Fitting a nanobody to a cupin domain

How do you grip a patch of greasy side chains when charged ones sit right beside it? The site on our target, a cupin type-2 domain-containing protein, mixes leucine and isoleucine with acidic and basic residues across strands and loops. Covering the hydrocarbon is favorable, but any charge stripped of its water needs a new partner. All structures and outcomes here come from computation, not measurement.

The target sequence: MTQHKEVKKEWGKEEWITNRDYCGKKLTLNKGFRCSMHYHKNKDETFYILKGRVLMETNNEKRIMLPGDSILITPNTKHRFTGLEDSEIMEFSTHHEDSDSYRDELSGKVDLDKLDLK

The starting nanobody: QVQLVESGGGLVQPGGSLRLSCAASGITGTVYIMGWYRQAPGKQRELVARSSSSGGTDYADSVKGRFTISRDNDKSTVYLQMNSLKPEDTAVYYCNIEAVDLETVKIYTSWGQGTQVTVSS

Predicted complex (target, then binder):
């Protein structure tokens, strides 16, 4: 059973492959854009980099990720990804609900030369 | 000051192998990416291979299956094993890092001076 759905975002797009007890999404992340800093109360998820170069920020950690890298994001962990290059990311998670997303900041364009990593 | 010391370049016949090494010193913060770029005469510098601190890798299509990057994070050293070398691999190979500077808290890049690889019969 395939629930393929495409969701346009300011930073690129999400392609929802399935959303049952488990969720699979392919994220297209444009160079120079970031998603909002956010967290989920219920969703447990892993991001896996397919292509490009991604800055992943969590509560107190920052990591630059290349193809083959992954990171586990547990419930209540704030996170944000930024495309240092045009990138593609697979998201594997438990069931996704939009009401389970809590945002502190807006998504948008960022000046890659002025990134503050502290 | 950050210094990158490259070694392992040289002259080799087509089909041969070389192993490049690059040791980085003077680094004060996290080294996110270590990698190799190359520049042939009259061409722009291009990515060959790069590796994240977590083991992720990214290769140019032209070298996949022939070149292998590896890194020793404890020694801030990156290697490039180059097999099945072709004349079109002839270039100056540059070591590159992407790291954070603890004083400015910004991502910076640093480059080595390059090592010549020449593939010729």
């Amino acid at each position: 059973m395939t629930q393929h759905k495409e969701v346009k975002k300011e930073w690129g797009k999400e392609e929802w492959i399935t959303n049952r007890d488990y969720c699979g999404k392919k994220l297209t992340l444009n160079k120079g854009f970031r998603c909002s800093m956010h967290y989920h109360k219920n969703k447990d998820e892993t991001f896996y980099i397919l292509k490009g170069r991604v800055l992943m920020e969590t509560n107190n950690e920052k990591r630059i990720m290349l193809p083959g890298d992954s990171i586990l994001i547990t419930p209540n962990t704030k996170h944000r990804f930024t495309g240092l290059e045009d990138s593609e990311i697979m998201e594997f998670s438990t069931h996704h609900e939009d009401s389970d997303s809590y945002r502190d900041e807006l998504s948008g364009k960022v000046d890659l030369d002025k990134l503050d990593l502290k | 000051q950050v210094q990158l010391v490259e070694s392992g370049g040289g002259l080799v016949q087509p089909g041969g192998s070389l192993r490049l090494s690059c040791a980085a010193s003077g680094i004060t913060g996290t080294v996110y990416i270590m990698g190799w770029y190359r520049q042939a005469p009259g061409k722009q510098r291009e990515l060959v291979a790069r590796s994240s601190s977590s083991g992720g890798t990214d290769y140019a299509d032209s070298v996949k299956g022939r070149f292998t990057i590896s890194r020793d994070n404890d020694k801030s050293t990156v290697y490039l094993q180059m097999n099945s070398l072709k004349p079109e691999d002839t270039a100056v190979y540059y070591c590159n890092i992407e790291a954070v500077d603890l004083e400015t808290v910004k991502i910076y890049t640093s480059w080595g001076q390059g090592t010549q690889v020449t593939v010729s019969s």

Numbering runs sequentially along each chain, not by an antibody scheme. Of the binder's three recognition loops, CDR1 lies against target Ile64, Leu66 and Leu117, CDR2 follows the target from Leu66 to Asp69, and CDR3 meets target Arg53 and Leu117. Each variant makes substitutions in the best design so far, and they carry forward only if predicted binding improves.

Q: Binder Ile33 rests on target Ile64 and Leu66, and binder Asp58 on target Pro67, near the like-charged Glu85. Does I33V + D58L weaken binding?

A: Yes, predicted binding falls sharply. No reliable pose emerges, so contacts cannot say which substitution is responsible.

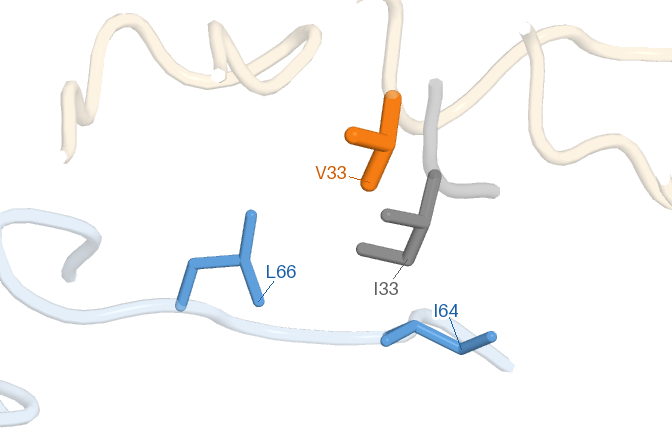
I33V beside target Ile64 and Leu66, with the old side chain gray, the new one orange and target residues blue. Dashes in these pictures mark polar contacts in a single prediction; the description keeps to bonds found in a majority of the models.

Q: Binder Arg50 touches target Leu66 and forms a salt bridge with Glu85, close to the target's positive Arg53. Judge I33V + R50N, which also trims Ile33: does binding drop?

A: Yes, it drops steeply in the prediction, leaving the binder's placement uncertain. Neutral asparagine cannot form the salt bridge, which may contribute.

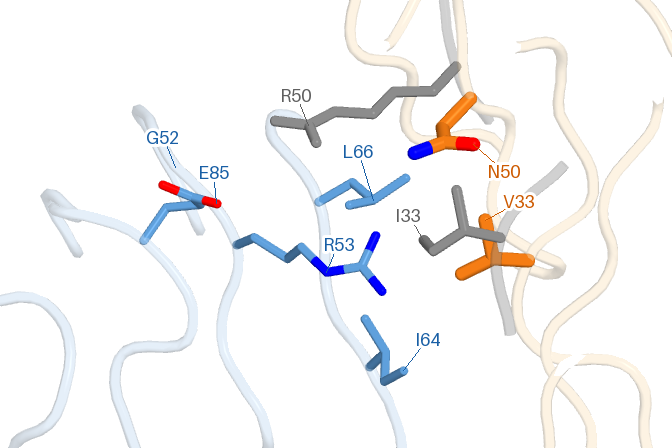
R50N and I33V with target Arg53, Ile64, Leu66 and Glu85.

Q: Binder Tyr32 lies against target Ile64 and Leu117, binder Ser51 grazes target Leu66, and binder Ile107 meets target Leu117. What's the effect of Y32W + S51I + I107T?

A: Negative, and strongly so, by prediction. There is no dependable pose, but a bulkier ring and a polar threonine could both disturb packing around target Leu117.

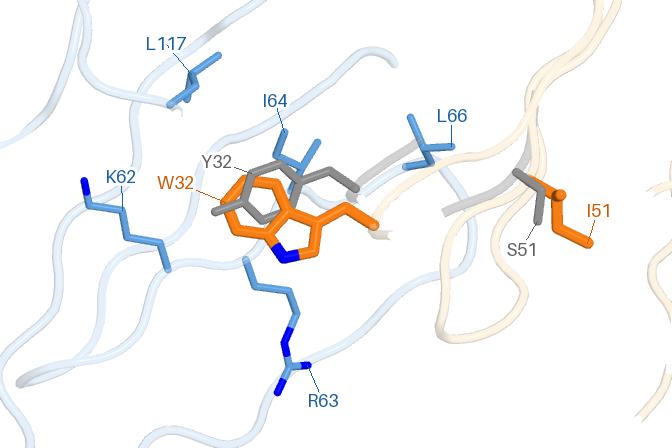
Y32W and S51I near target Ile64, Leu66 and Leu117.

Q: Binder Ser52 touches target Leu66, and both it and the backbone of binder Gly56 hydrogen-bond to target Asp69. Would binding be better or worse after S52V + G56V?

A: Much worse, the model predicts, with no convincing complex. Valine lacks serine's hydroxyl and glycine's backbone freedom, so either bond might suffer.

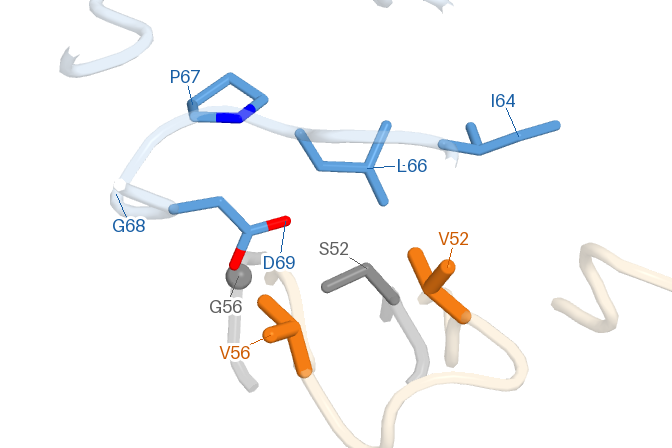
G56V and S52V alongside target Leu66, Pro67 and Asp69.

Q: Binder Val105 pairs backbones with target Leu117 and leans on Leu117 and Lys118. Assuming S52G + V105I were built, also removing the serine that bonds to target Asp69, would it beat the best design so far?

A: Probably not; it is predicted to fall far short. Its contacts are unresolved, though the missing hydroxyl is a plausible cost.

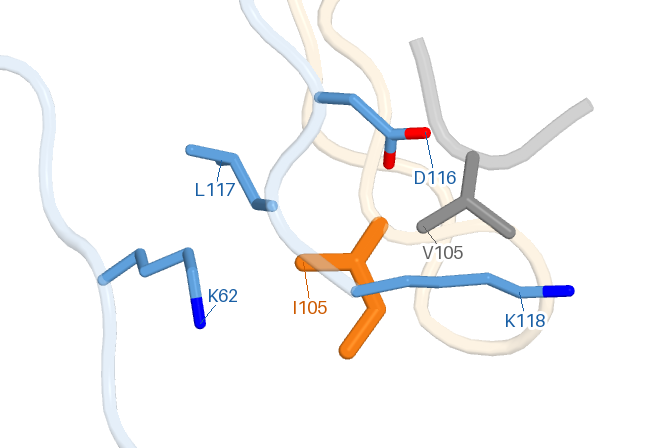
V105I near target Asp116, Leu117 and Lys118.

Q: Binder Ser51 only brushes target Leu66, while binder Thr57 hydrogen-bonds to target Pro67, backbone to backbone. Does S51E + T57F leave binding intact?

A: Yes, predicted binding is essentially untouched. Both contacts persist, and binder Ile33 gains one with target Arg53. A glancing touch and a backbone bond probably depend little on the side chain. The starting design stays.

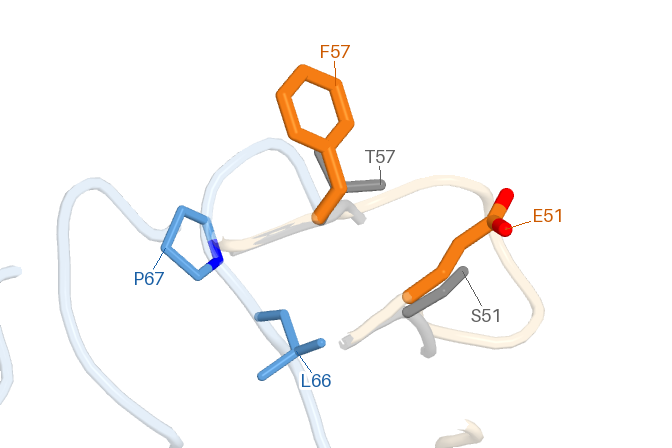
T57F and S51E beside target Leu66 and Pro67.

Q: Binder Ser54 skims target Arg63 and Asp69, and binder Gly56 offers that aspartate a backbone hydrogen bond. Does S54N + G56Y weaken binding?

A: Yes, severely, according to the prediction. No clear pose appears; perhaps the loop cannot keep its shape with tyrosine in place of glycine.

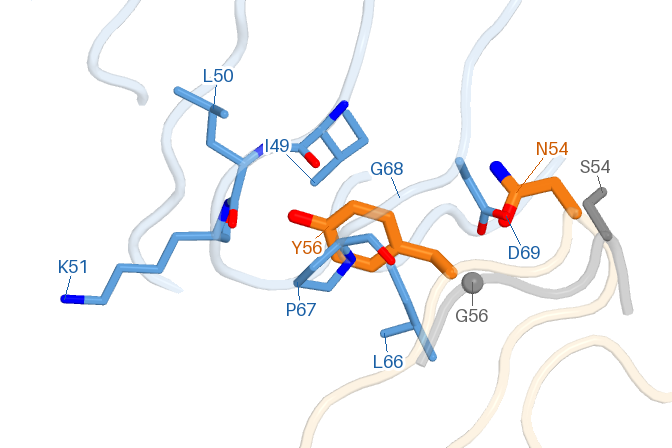
S54N and G56Y laid onto the earlier design's pose, near target Leu66, Pro67 and Asp69.

Q: Binder Gly55 just reaches target Asp69, and binder Asp58 sits against target Pro67. Judge G55A + D58L: does binding drop?

A: Yes, computed binding plunges, and the docking is uncertain. Both D58L variants have fared badly, suggesting that aspartate is useful despite the target's negative Glu85 nearby.

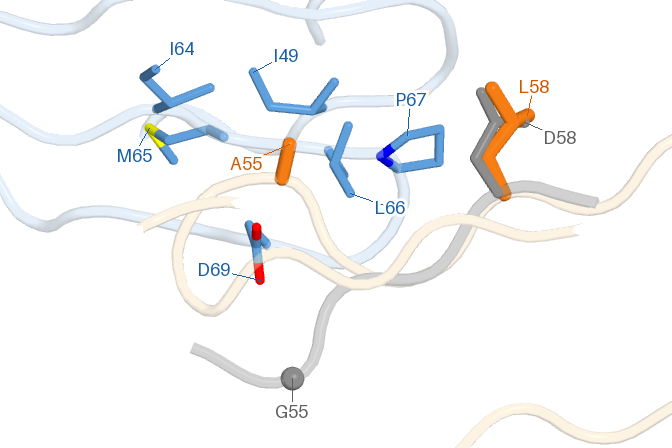
G55A and D58L overlaid on the earlier design's pose, with target Leu66, Pro67 and Asp69.

Q: R50E + G55A reverses the charge that pairs with target Glu85 and adds a methyl group to the glycine near target Asp69. What's the effect?

A: Negative, by a wide predicted margin. The geometry is unsettled, but glutamate could be repelled by target Glu85, outweighing any attraction to target Arg53.

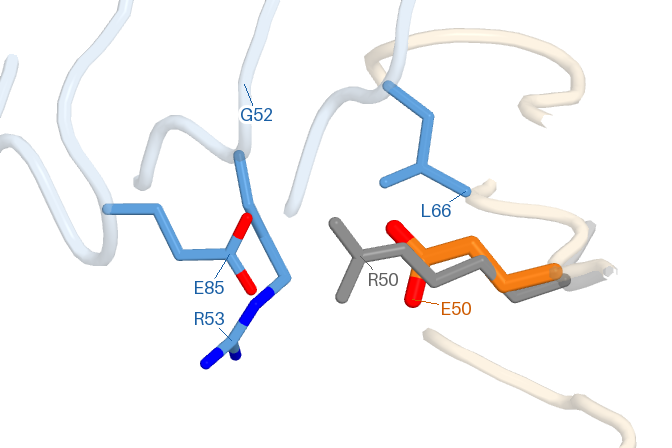
R50E placed on the earlier design's pose, near target Arg53, Leu66 and Glu85.

Q: I33V + S54G shrinks the isoleucine on target Ile64 and Leu66, and the serine skimming target Arg63 and Asp69. Would the binder do better or worse?

A: Neither; predicted binding is similar, so the variant is set aside. Binder Val33 keeps both hydrophobic contacts, Gly54 grazes target Asp69, and binder Val105 loses its packing against target Lys118. This hints that the earlier I33V losses involved the accompanying substitutions.

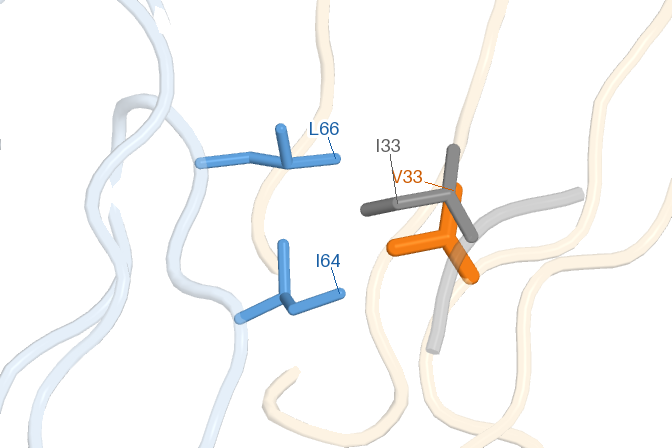
I33V against target Ile64 and Leu66.

Q: Y32H + G56Y replaces the ring on target Ile64 and Leu117 and the glycine bonded to target Asp69. If built, would it beat the best design so far?

A: Probably not; it is expected to bind far worse, and finds no trustworthy pose. Every replacement of binder Gly56 has accompanied a large loss, so glycine's small size or flexibility may matter.

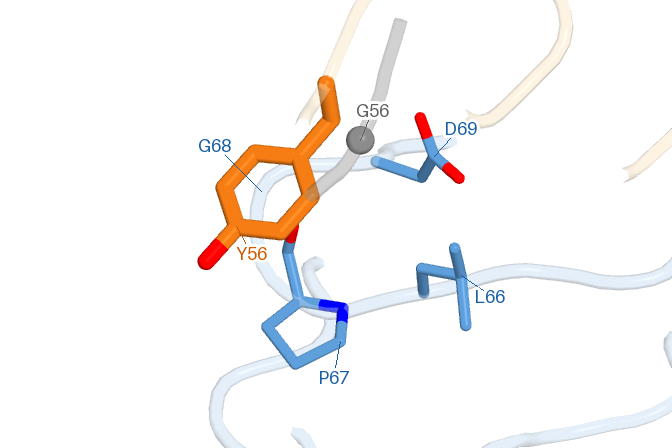
G56Y beside target Leu66, Pro67, Gly68 and Asp69.

Q: Binder Arg50 pairs with target Glu85, and binder Ile107 presses on target Leu117. Does R50N + I107Y leave binding intact?

A: No, it impairs predicted binding, though less drastically than the earlier losses. The new contacts cannot be read, but the missing salt bridge is again a suspect.

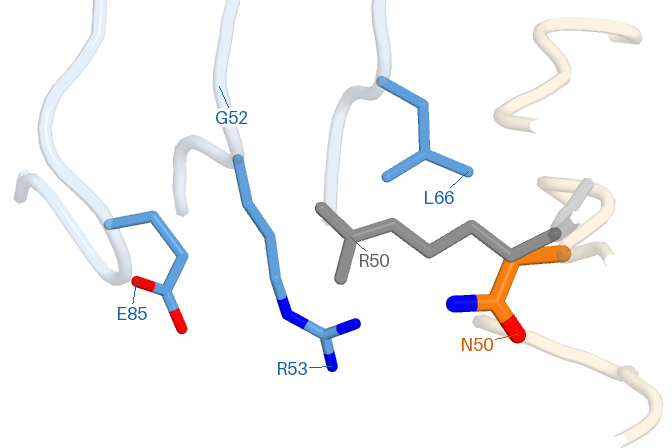
R50N with target Arg53, Leu66 and Glu85.

Q: Binder Ser54 makes only light contact with target Arg63 and Asp69, while binder Val105 holds target Leu117 and Lys118. Does S54L + V105W weaken binding?

A: No, it is predicted to strengthen it, and both substitutions carry forward. Leu54 now packs against target Arg63 and Asp69, whereas Trp105 merely brushes target Leu115, Asp116 and Leu117, without valine's backbone bond. The added CDR2 packing may explain the gain, but neither substitution is tested alone.

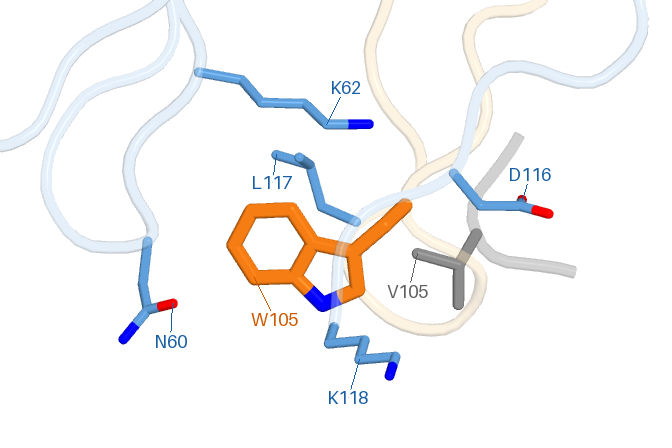
V105W near target Lys62, Asp116, Leu117 and Lys118.

Q: Binder Ile33 still covers target Ile64 and Leu66, and binder Thr109 has no consistent partner. Judge I33V + T109Y: does binding drop?

A: No, it holds steady in the model, and the pair is not kept. Val33 preserves the packing, and Tyr109 only grazes target Arg53, presumably too lightly to help.

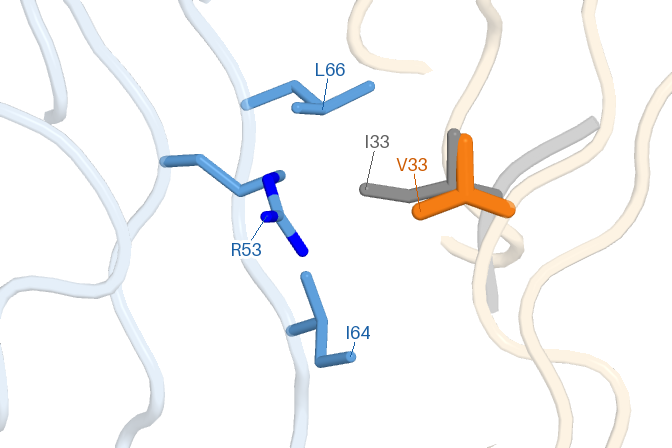
I33V among target Arg53, Ile64 and Leu66.

Q: Binder Tyr32 now hydrogen-bonds to the backbone of target Lys62 and lies against Arg63 and Ile64; binder Ser51 skims target Leu66. What's the effect of Y32F + S51L?

A: Positive, by prediction, making this the best design so far. Phe32 gives up the hydrogen bond but nestles against target Lys62, Arg63, Ile64 and Leu117, while binder Leu51 stays peripheral. A plain ring may better suit these hydrocarbon surfaces, which include the stems of lysine and arginine, though Leu51 could also contribute.

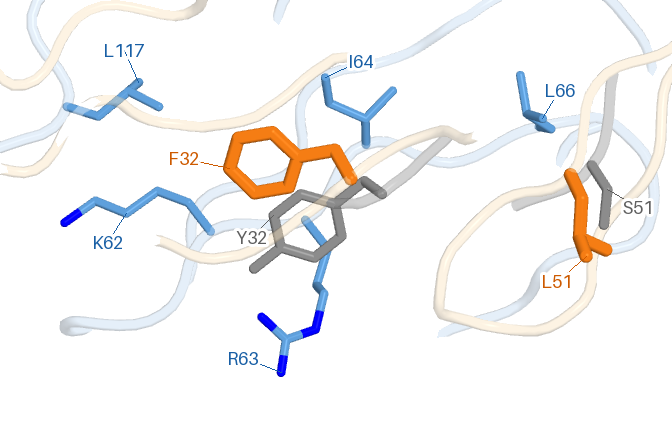
Y32F and S51L with target Lys62, Arg63, Ile64, Leu66 and Leu117.

Q: Binder Arg50 still bridges to target Glu85, while binder Leu51 and Ser53 brush target Leu66 and Arg63, respectively. Would binding be better or worse after R50K + L51D + S53T?

A: Far worse, apparently, with no credible pose in the prediction. Lysine keeps the charge, so arginine's reach and shape may matter, but either of the other substitutions could be responsible.

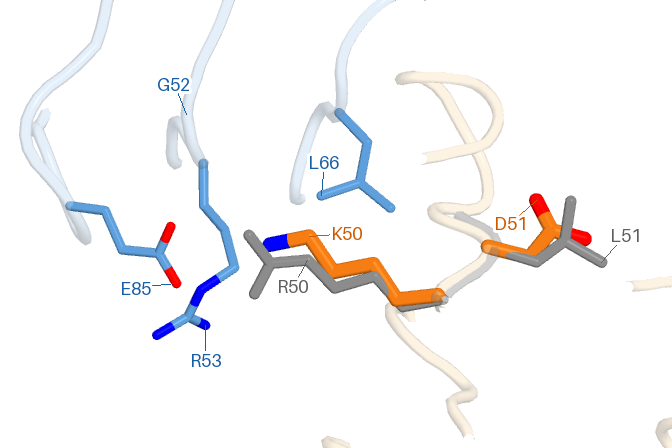
R50K and L51D set on the earlier design's pose, near target Arg53, Leu66 and Glu85.

Q: Binder Leu54 now contacts target Arg63, Met65 and Asp69, while binder Leu51 and Gly55 lightly touch target Leu66 and Asp69, respectively. Would L51S + L54K + G55K beat the best design so far?

A: Most likely, yes: predicted binding improves, and all three are kept. The restored Ser51 still grazes target Leu66, Lys54 rests on target Arg63, and Lys55 makes a backbone hydrogen bond to target Asp69. That bond and extra positive charge near the aspartate may together outweigh the lost packing.

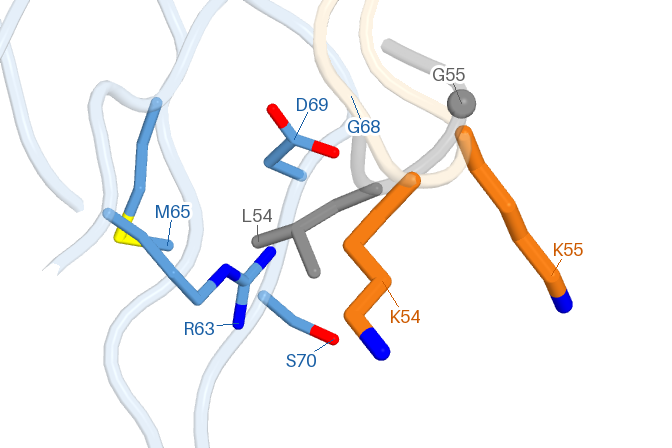
L54K and G55K beside target Arg63, Met65 and Asp69.

Q: In this design, binder Ile33 again covers target Ile64 and Leu66, and binder Thr109 lacks a steady contact. Does I33V + T109Y leave binding intact here?

A: No, it badly impairs predicted binding, and no pose can be trusted. The same pair was neutral before binder positions 32, 54 and 55 changed, and the contacts do not explain the difference.

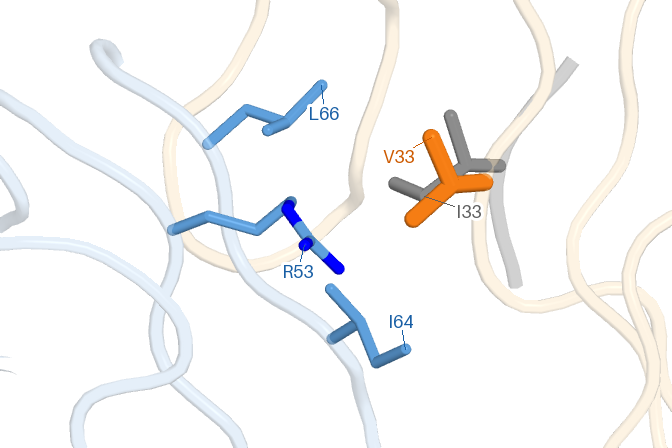
I33V superimposed on the earlier design's pose, with target Arg53, Ile64 and Leu66.

The best design overall carries Y32F + S54K + G55K + V105W. It is predicted to bind far better than the start, with moderate confidence in the modelled interface.

Its sequence: QVQLVESGGGLVQPGGSLRLSCAASGITGTVFIMGWYRQAPGKQRELVARSSSKKGTDYADSVKGRFTISRDNDKSTVYLQMNSLKPEDTAVYYCNIEAVDLETWKIYTSWGQGTQVTVSS

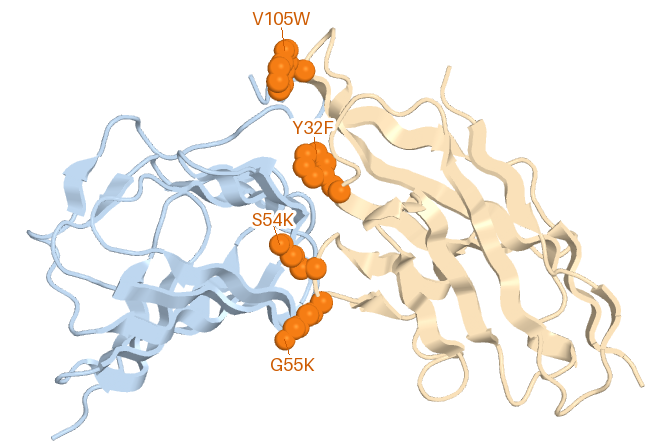
The whole final complex, with the target pale blue, the binder pale orange and side chains that differ from the start as orange spheres.

The predictions favor hydrophobic cover for target Ile64, Leu66 and Leu117. Binder Phe32 and Ile33 supply a plain ring and a branched chain, while binder Val100, Trp105 and Ile107 gather around target Leu117. In the final model, Trp105 also pairs backbones with that leucine and packs against target Lys118.

They also favor polar partners around this patch. Binder Arg50 forms a salt bridge with target Glu85, and binder Glu98, never varied, with target Arg53. Target Asp69 takes hydrogen bonds from binder Ser52 and the backbones of Lys55 and Gly56. A long side chain at binder position 54 reaches target Arg63, and binder Thr57 and Asp58 hold target Pro67.

The predictions argue against replacing binder Arg50, Ser52, Gly56, Asp58 or Ile107, and against tryptophan or histidine at position 32. Every such variant loses ground, although each carries other substitutions too. Position 57, which bonds through its backbone, looks more forgiving. At position 33, isoleucine is the safer choice, since valine is tolerated only in some combinations.